The target is a bacterial transcriptional regulator of the TetR family.

Target sequence: MTNTKDLRYVRTEEAIRKAFMDLVGETPIASITASAVCRRAGISRNAFYLHHASVSDLYAAMVGELVNDVRTESLSSAERRASTGADDAFYESIVMSLARHENLLRALLPSDDGSLAKCLADGIEAAFIEAALHFGERGGSFEHQLHCAYAAWALVGFASRWIADTDRPLPEGLETFQELHESAVNASVRFLM

Starting nanobody (VHH), numbered sequentially along the chain: EVQLQASGGGLVQAGGSLRLSCAASGRTSYSYLMAWFRQAPGKEREFVTAIRWVTGIASYTDSVKGRFTISRDNAKNTVYLEMNSLKPEDTAVYYCATVMEVYNKETKKFEPQVYWGQGTQVTVSS

Predicted starting complex, target first:
């Protein structure tokens, strides 16, 4: 049994985040106050302000972590593919980066006006383009950039639909996504030939 | 697993300065929070400071504000604590910690885990 008193700062951060995500399901984000988060998390205002200057800063931190993780893993996966030629684990890492933030995605996506989805897709696309320019031989062409955009939006669209239609953990969808993506790439090649 | 190595402790006169470092190794890519805690003799471990890995935004307990500065080097997976204007009350074992989401293959979900470094002793003499 670990000593839970040593973990109070960390548990407070987790409680704040859970409280925020619960409130997003009940209240427009613009209406969520620090007082509401504190009441839900069972903490004082001083404890909240030790962690975050405002609810807006809390939201920015959580979304910033999500976007950064997805972008970073997209770049790392593309670099591994360019250097090793390995294809079968390529999308796994990217799907897992989304899954790391699954609770936040489930809180935010149902009411998203498209801006979060676009932010994620733009981040993935930018990472793929960056990898091609730095590590690949095909970077910079219009056609390659279209493929990057297509793949990025396919990933985000798949995750968004999975979250909307089932409570099953997002990693359970990985095999289906990989099969769909392979089919789409093969179909695209036939149309261009 | 991630492993944290804290270093830089020592003996210093009141008013002096020290720089602690906490180097992370292993699977560190997904740490979102790095923190320093301290434990004085006969007291409970207490929060000192934390830095958010992505934004670089830091928070400090009141007793160290203006004297301590936390910073990060993402390329080296290392966090630093610059301690200035040290007081005898700062004497403690200092611990670094990180929080990261770890995949559980049985549940197919990510779960938060906390990883602790070994402590480093800071002693401030009168």
């Amino acid at each position: 049994m670990t000593n839970t008193k040593d973990l109070r700062y960390v548990r407070t951060e987790e409680a704040i985040r859970k409280a925020f995500m619960d409130l997003v399901g009940e209240t427009p984000i613009a209406s969520i106050t620090a007082s509401a988060v504190c009441r839900r998390a069972g903490i004082s205002r001083n404890a909240f302000y030790l962690h975050h200057a405002s609810v807006s800063d809390l939201y920015a931190a959580m979304v910033g972590e999500l976007v950064n993780d997805v972008r970073t893993e997209s770049l790392s996966s593309a670099e591994r593919r360019a250097s090793t030629g390995a294809d079968d684990a390529f999308y796994e890492s990217i799907v897992m980066s989304l899954a790391r933030h699954e609770n936040l995605l489930r809180a935010l996506l149902p009411s998203d006006d498209g801006s979060l989805a676009k932010c994620l897709a733009d981040g993935i696309e930018a990472a793929f383009i960056e990898a091609a320019l730095h590590f690949g031989e095909r970077g910079g062409s219009f056609e390659h950039q279209l493929h990057c955009a297509y793949a990025a939006w396919a990933l985000v669209g798949f995750a968004s639909r999975w979250i909307a239609d089932t409570d099953r953990p997002l990693p359970e969808g990985l095999e289906t996504f990989q099969e769909l993506h392979e089919s789409a790439v093969n179909a695209s090649v036939r149309f261009l030939m | 697993e991630v492993q944290l190595q804290a270093s830089g402790g020592g003996l210093v006169q009141a008013g002096g300065s020290l720089r602690l470092s906490c180097a992370a190794s292993g699977r560190t890519s997904y740490s979102y929070l790095m923190a320093w805690f301290r434990q004085a003799p006969g007291k409970e471990r207490e929060f000192v400071t934390a830095i958010r890995w992505v934004t670089g935004i830091a928070s400090y307990t009141d007793s160290v504000k203006g004297r301590f500065t936390i910073s990060r080097d993402n390329a080296k997976n290392t966090v630093y604590l610059e301690m200035n204007s040290l007081k005898p009350e700062d004497t403690a074992v200092y611990y670094c910690a990180t929080v990261m989401e770890v995949y559980n293959k049985e549940t197919k979900k990510f779960e938060p885990q906390v990883y602790w470094g070994q402590g480093t002793q800071v002693t401030v003499s009168s």

All structures and outcomes here are computed rather than measured, with each effect judged by comparing predicted interfaces.

## Variant 1: V114I

V114, in the binder's CDR3, rests against target L7 and V10. Suppose V114I is introduced: what happens to binding?

Prediction: Probably little change at all. Isoleucine meets the same two residues, so its extra carbon seems to add nothing useful to this hydrophobic contact. The starting nanobody remains the working design.

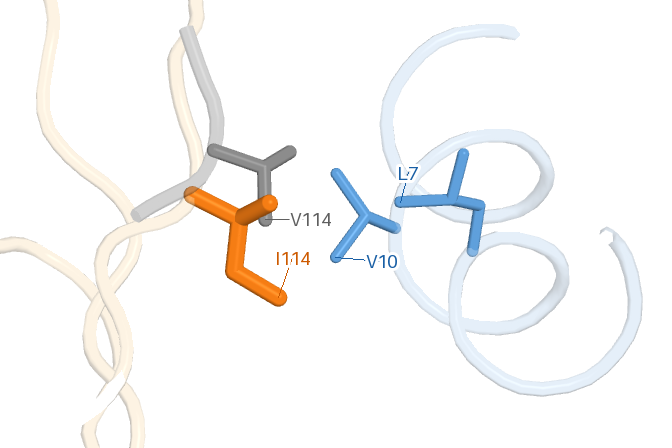
V114I beside target L7 and V10, with the old side chain in gray, the new one in orange and target residues in blue. The close-ups each come from a single predicted structure, whose polar contacts are dashed; the text follows the consensus of the predictions, so the two can differ.

## Variant 2: L33Y

In CDR1, binder L33 lies against target Y9. Does L33Y make this a better binder?

Prediction: Yes, it is expected to. Tyrosine keeps the contact with target Y9 and also reaches E13. Elsewhere, binder V54 gains a contact with target G64, while binder S59 loses its hydrogen bond to target Y9. The larger, aromatic side chain may cover this helical surface more fully than leucine does. L33Y joins the working design.

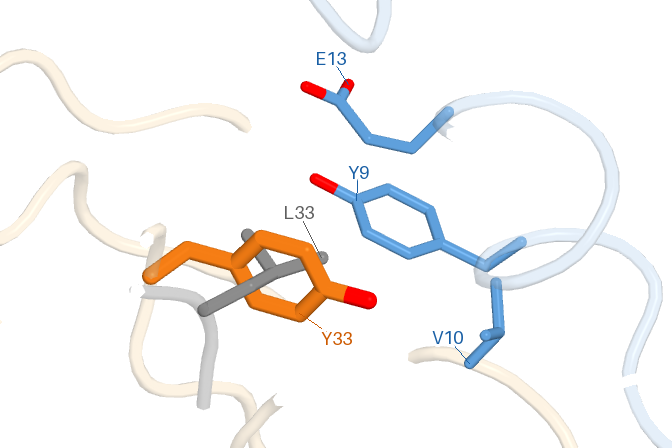
L33Y with target Y9, V10 and E13.

## Variant 3: Y30G

Binder Y30, also in CDR1, touches target D69 and R100. Is the Y30G variant likely to gain or lose affinity?

Prediction: Likely to gain affinity. The glycine backbone forms a hydrogen bond to target D69. Its neighbours gain hydrogen bonds too, binder S29 to target E73 and binder Y32 to target D69, although packing contacts with target Y9, E13 and R17 are lost. Removing the bulky ring plausibly lets the loop settle where its polar groups can reach these acidic side chains. Y30G is carried forward.

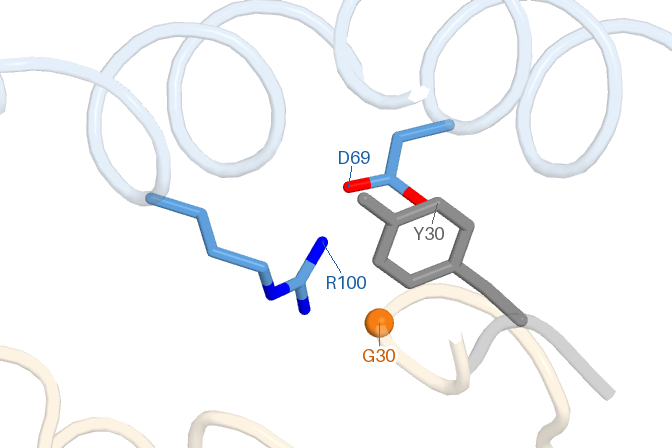
Y30G near target D69 and R100, with the old binder laid onto the new pose.

## Variant 4: F110Y

The ring of binder F110, in CDR3, sits against target M96, A99 and R100. Does F110Y raise, lower or preserve binding?

Prediction: It lowers modelled binding. Tyrosine keeps those contacts and adds a hydrogen bond to the backbone of target M96. In CDR1, however, binder S29 loses its packing against target T72 and E73, and binder Y32 loses its hydrogen bond to target D69. Accommodating the hydroxyl may shift the binder at that loop's expense. The working design keeps F110.

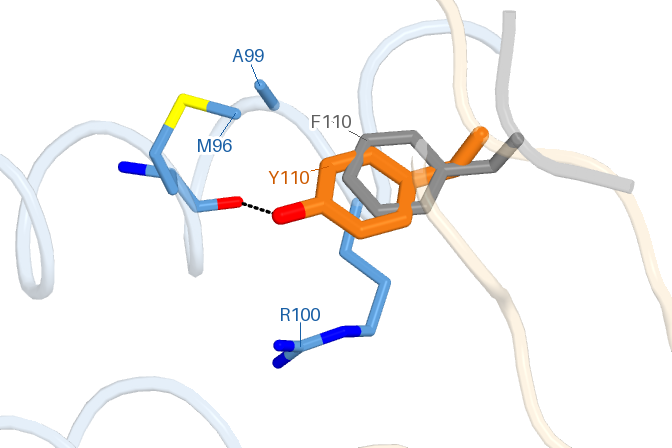
F110Y with target M96, A99 and R100.

## Variant 5: F110Q

Glutamine now replaces the same binder phenylalanine, which touches target M96, A99 and R100. What verdict would you give F110Q?

Prediction: Neutral; computed binding is flat. Glutamine leaves target M96 and A99, lies along R100, H101 and N103, and hydrogen-bonds to the backbone of E102 and N103. CDR1 also trades contacts: binder R27 gains a salt bridge with target D69, while binder G30 loses its bond to that residue. The new polar contacts may offset what is lost. The mutation is not kept.

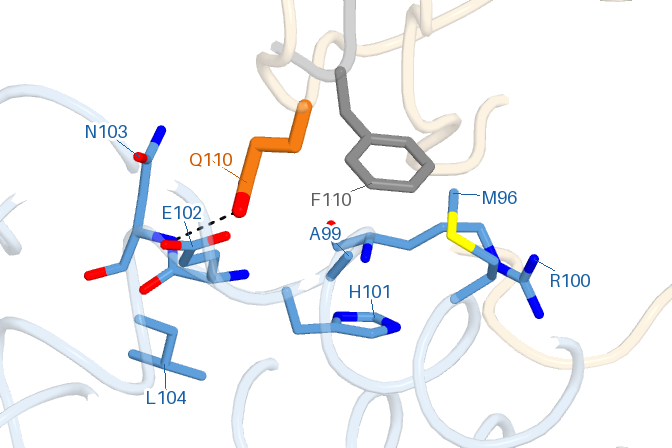
F110Q with target M96 and the stretch from A99 to L104.

## Variant 6: S29Q

Binder S29, in CDR1, touches target T72 and E73 and hydrogen-bonds to E73. Does binding rise after S29Q?

Prediction: No, it is predicted to stay flat. Glutamine still hydrogen-bonds to target E73, though the serine's packing is gone, as are the backbone bonds from binder G30 and E101 to the target. Keeping a polar partner for target E73 may be enough to make the longer side chain tolerable. The working design retains S29.

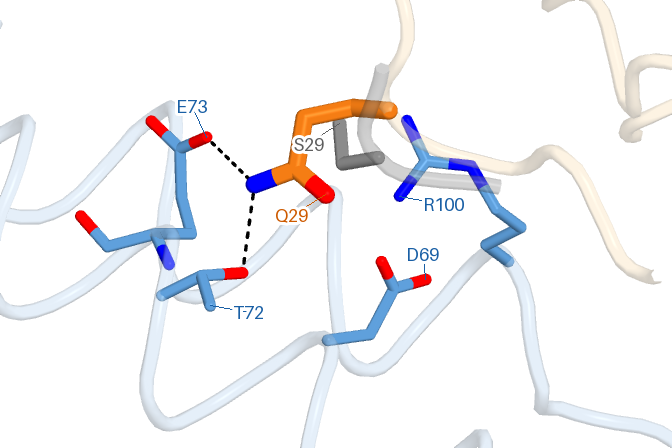
S29Q with target D69, T72, E73 and R100.

## Variant 7: V99L

In CDR3, binder V99 makes a hydrophobic contact with target V10. Suppose V99L is introduced: what happens to binding?

Prediction: It probably weakens a great deal. Leucine still touches target V10, binder V114 also comes to touch it, and binder R52 gains a salt bridge with target E65. These contacts do not explain the loss. One possibility is that the space suits compact valine but not the longer, differently branched leucine. V99 stays.

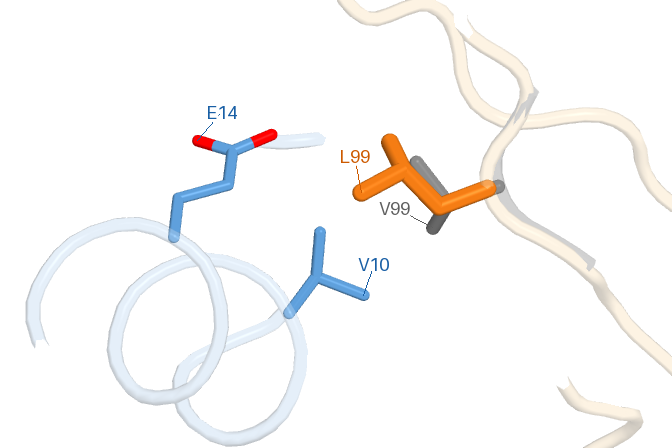
V99L with target V10 and E14.

## Variant 8: Y32R

Binder Y32, in CDR1, lies against target E65, D69 and H101, with hydrogen bonds to the last two. Does Y32R make this a better binder?

Prediction: No, it is predicted to be a worse one. Arginine still touches target E65 and forms a salt bridge with E14, but it gives up D69 and H101 and sits close to positively charged R17. The lost hydrogen bonds and the nearby like charge probably outweigh the new ion pair. The working design keeps Y32.

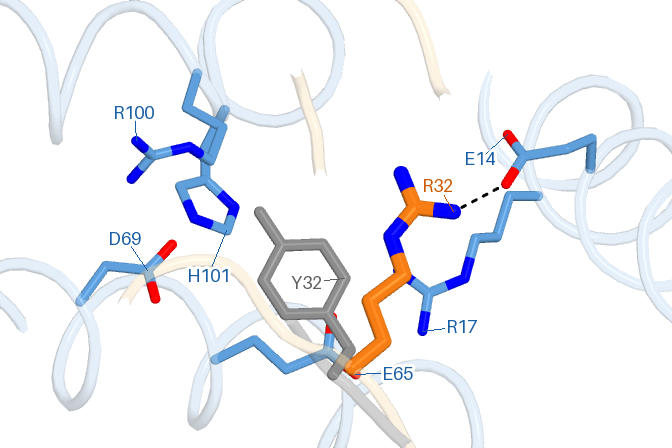
Y32R with target E14, R17, E65, D69 and H101.

## Variant 9: V54R

Binder V54, in CDR2, nestles against a target helix at G64, E65 and N68. Is the V54R variant likely to gain or lose affinity?

Prediction: Likely to lose affinity, and by a wide margin. Arginine retains only the contact with target G64 and forms no salt bridge with E65. Binder S29 also loses its packing against target T72 and E73. A long, charged side chain seems to fit poorly where valine lies close to the helix. The mutation is dropped.

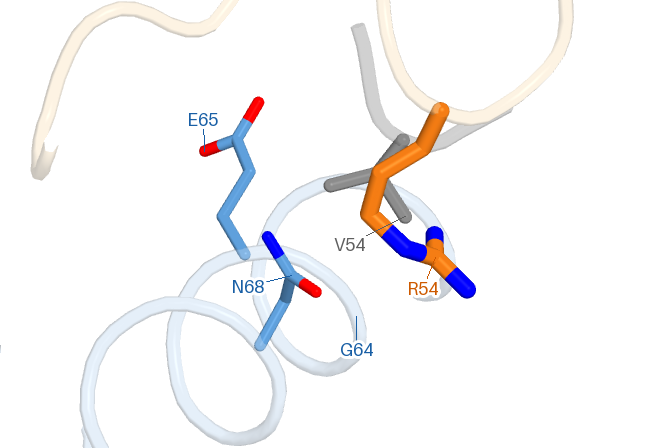
V54R with target G64, E65 and N68.

## Variant 10: R52Q

Binder R52, in CDR2, forms a salt bridge with target E13 and hydrogen bonds to target H52 and the H51 backbone, while lying near target R17. Does R52Q raise, lower or preserve binding?

Prediction: It raises computed binding. Glutamine exchanges those interactions for hydrogen bonds to target Y9 and E13. Binder Y33 regains its contact with target E13, and the backbone of binder F47 bonds to target D6, although binder V54 and S59 each give up a contact. A neutral amide can engage target E13 without being repelled by R17, which may explain the gain. R52Q joins the working design.

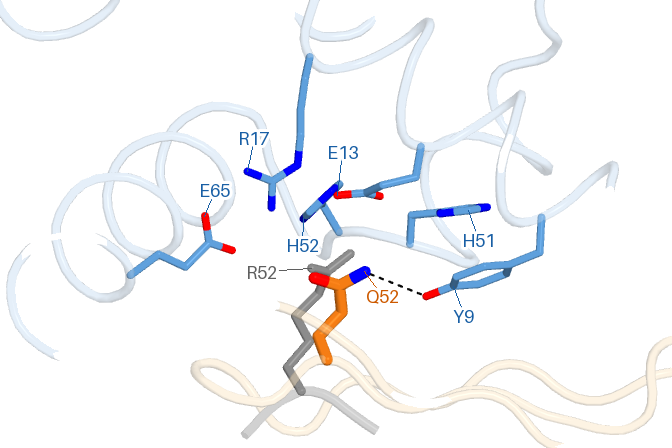
R52Q with target Y9, E13, R17, H51 and H52.

## Variant 11: I57T

In CDR2, binder I57 touches H52 and A53 in a target loop. What verdict would you give I57T?

Prediction: Neutral; predicted binding is about the same. Threonine touches target H51 and H52, and binder Q52 picks up a contact with target H52. This spot appears to accept a smaller, more polar side chain by trading one contact for another. The working design is unchanged.

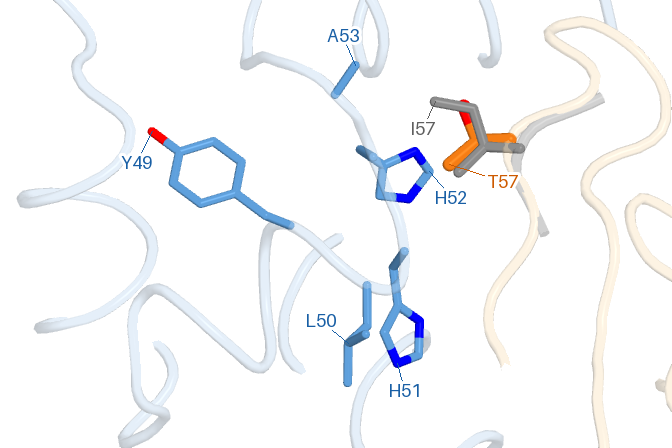
I57T with target residues Y49 to A53.

## Variant 12: G30N

Binder G30, in CDR1, meets target D69 through a backbone hydrogen bond. Does binding rise after G30N?

Prediction: No, it is expected to fall. Asparagine only grazes target D69, R100 and H101, and the backbone bond is gone. So are the hydrogen bonds from binder S29 to target E73 and from binder Y32 to target D69. Since glycine fares better than both tyrosine and asparagine, the loop probably benefits from its flexibility or its lack of a side chain. G30 stays.

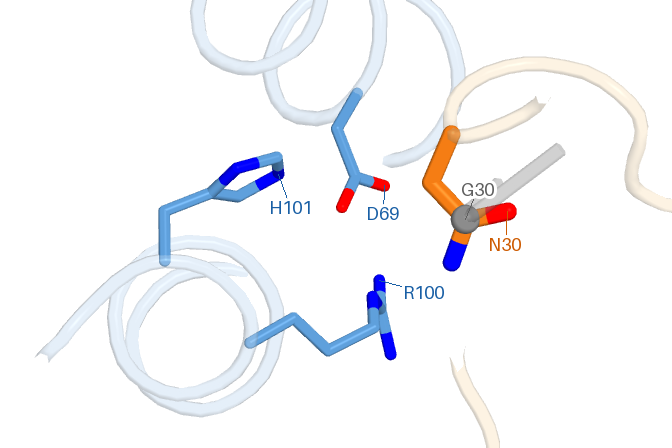
G30N with target D69, R100 and H101.

## Variant 13: K108T

Binder K108, in CDR3, forms a salt bridge with target E172. Suppose K108T is introduced: what happens to binding?

Prediction: Probably very little. Threonine touches target P169 instead, and binder E101 loses its backbone hydrogen bond to target R100. Salt bridges open to water often contribute little, because water competes for both charges, and that may be the case here. The working design keeps K108.

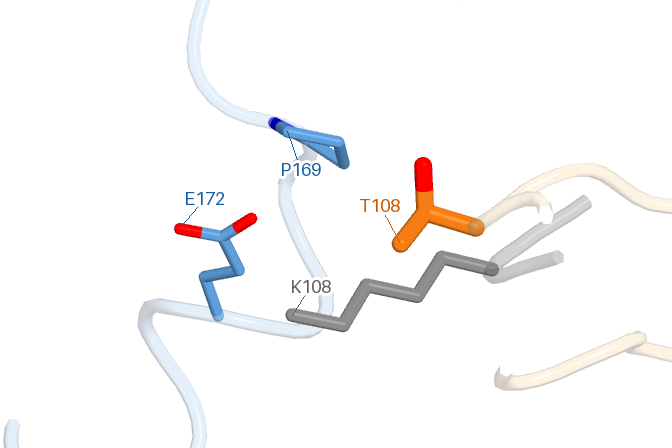
K108T with target P169 and E172.

## Variant 14: Q52S

Binder Q52, in CDR2, hydrogen-bonds to target Y9 and E13. Does Q52S make this a better binder?

Prediction: No, a worse one as modelled. Serine makes no consistent contact with the target, and binder Y33 loses touch with target E13. Binder S59 gains hydrogen bonds to target Y9 and the L50 backbone, apparently without making up the difference. Neutrality alone seems insufficient at position 52, where the side chain probably also needs the length to reach its partners. Q52 stays.

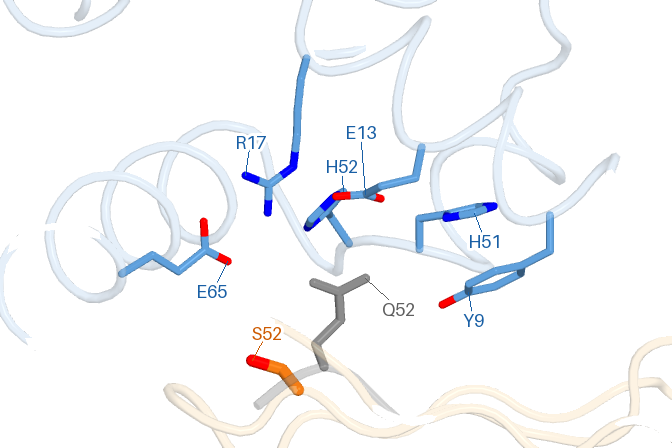
Q52S with target Y9, E13, R17, H51 and H52.

## Variant 15: S59Y

In CDR2, binder S59 sits against target Y9 and L50. Is the S59Y variant likely to gain or lose affinity?

Prediction: Likely to lose a great deal of affinity. Tyrosine touches the same two residues, but binder Y33 shifts from target E13 to V10, binder F47 loses its backbone bond to target D6, and binder V54 leaves target A61. The ring may be too large for this space, disturbing the contacts around it. The mutation is not kept.

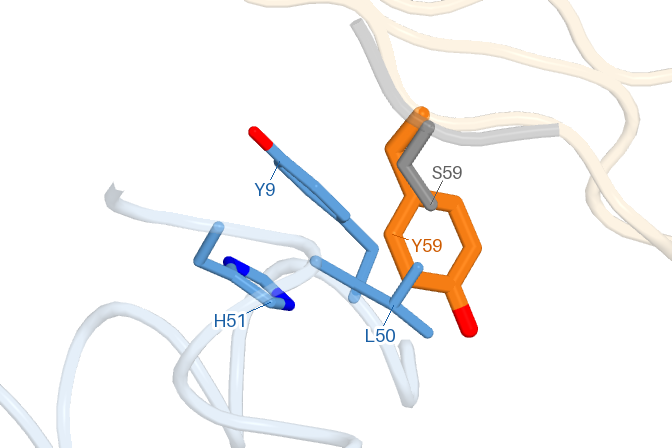
S59Y with target Y9, L50 and H51.

## Variant 16: S29Y

Binder S29, in CDR1, now touches target D69, T72 and E73 and hydrogen-bonds to E73. Does S29Y raise, lower or preserve binding?

Prediction: It sharply lowers predicted binding. Tyrosine touches only target T72, and binder Y32 loses its hydrogen bonds to target D69 and H101. Unlike serine and glutamine, it makes no bond to target E73, and its rigid bulk may push CDR1 out of place. The working design keeps S29.

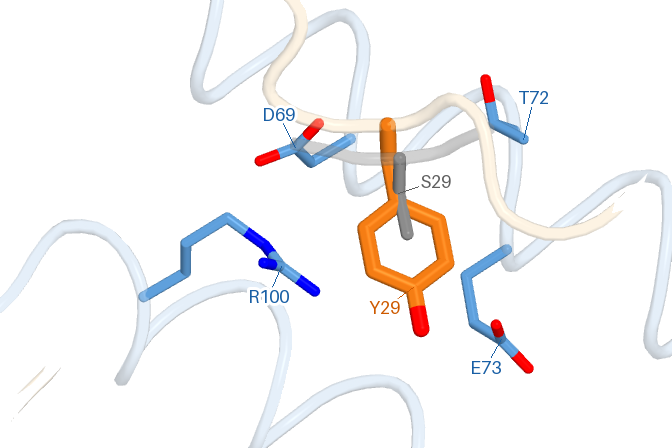
S29Y with target D69, T72, E73 and R100.

## The final design

The best design carries L33Y, Y30G and R52Q. It is predicted to bind far better than the starting nanobody, and its interface is modelled with confidence.

Final sequence: EVQLQASGGGLVQAGGSLRLSCAASGRTSGSYYMAWFRQAPGKEREFVTAIQWVTGIASYTDSVKGRFTISRDNAKNTVYLEMNSLKPEDTAVYYCATVMEVYNKETKKFEPQVYWGQGTQVTVSS

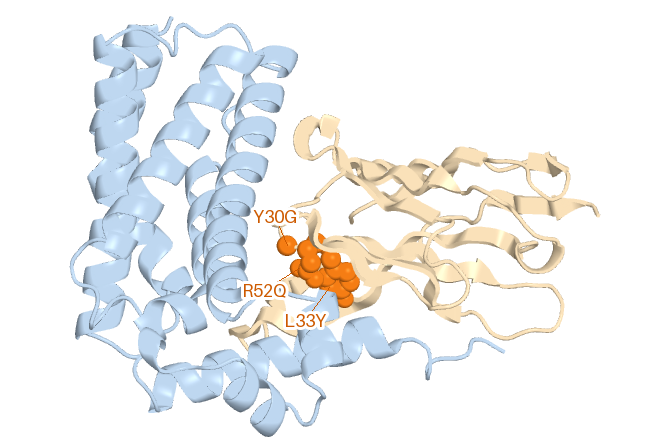
The whole final complex, with the target in pale blue, the binder in pale orange and the side chains that differ from the start as orange spheres.

## What this target wants from a binder

The predictions favour a CDR1 that hydrogen-bonds to acidic target D69 and E73. On the binder, that means glycine at 30, tyrosine at 32, and a polar partner for target E73 at 29, where serine and glutamine do about equally well.

Around target Y9, V10 and E13, they favour tyrosine over leucine at binder position 33 and valine over leucine at 99. Binder position 52 does best with glutamine, which is uncharged near target R17 yet long enough to hydrogen-bond. Compact side chains are also preferred at binder positions 54 and 59: valine against the helix at target G64 and E65, and serine beside target Y9 and L50.

There is more freedom at binder positions 57 and 108, which tolerate threonine, and at 114, which tolerates isoleucine. Binder position 110, beside target R100, accepts phenylalanine or glutamine but fares worse with tyrosine.

Above all, the predictions argue against extra bulk where small residues already fit, since S29Y, V54R, S59Y and V99L bring the largest computed losses. They also disfavour arginine at binder positions 32 and 52, where a salt bridge comes with a like charge close to target R17.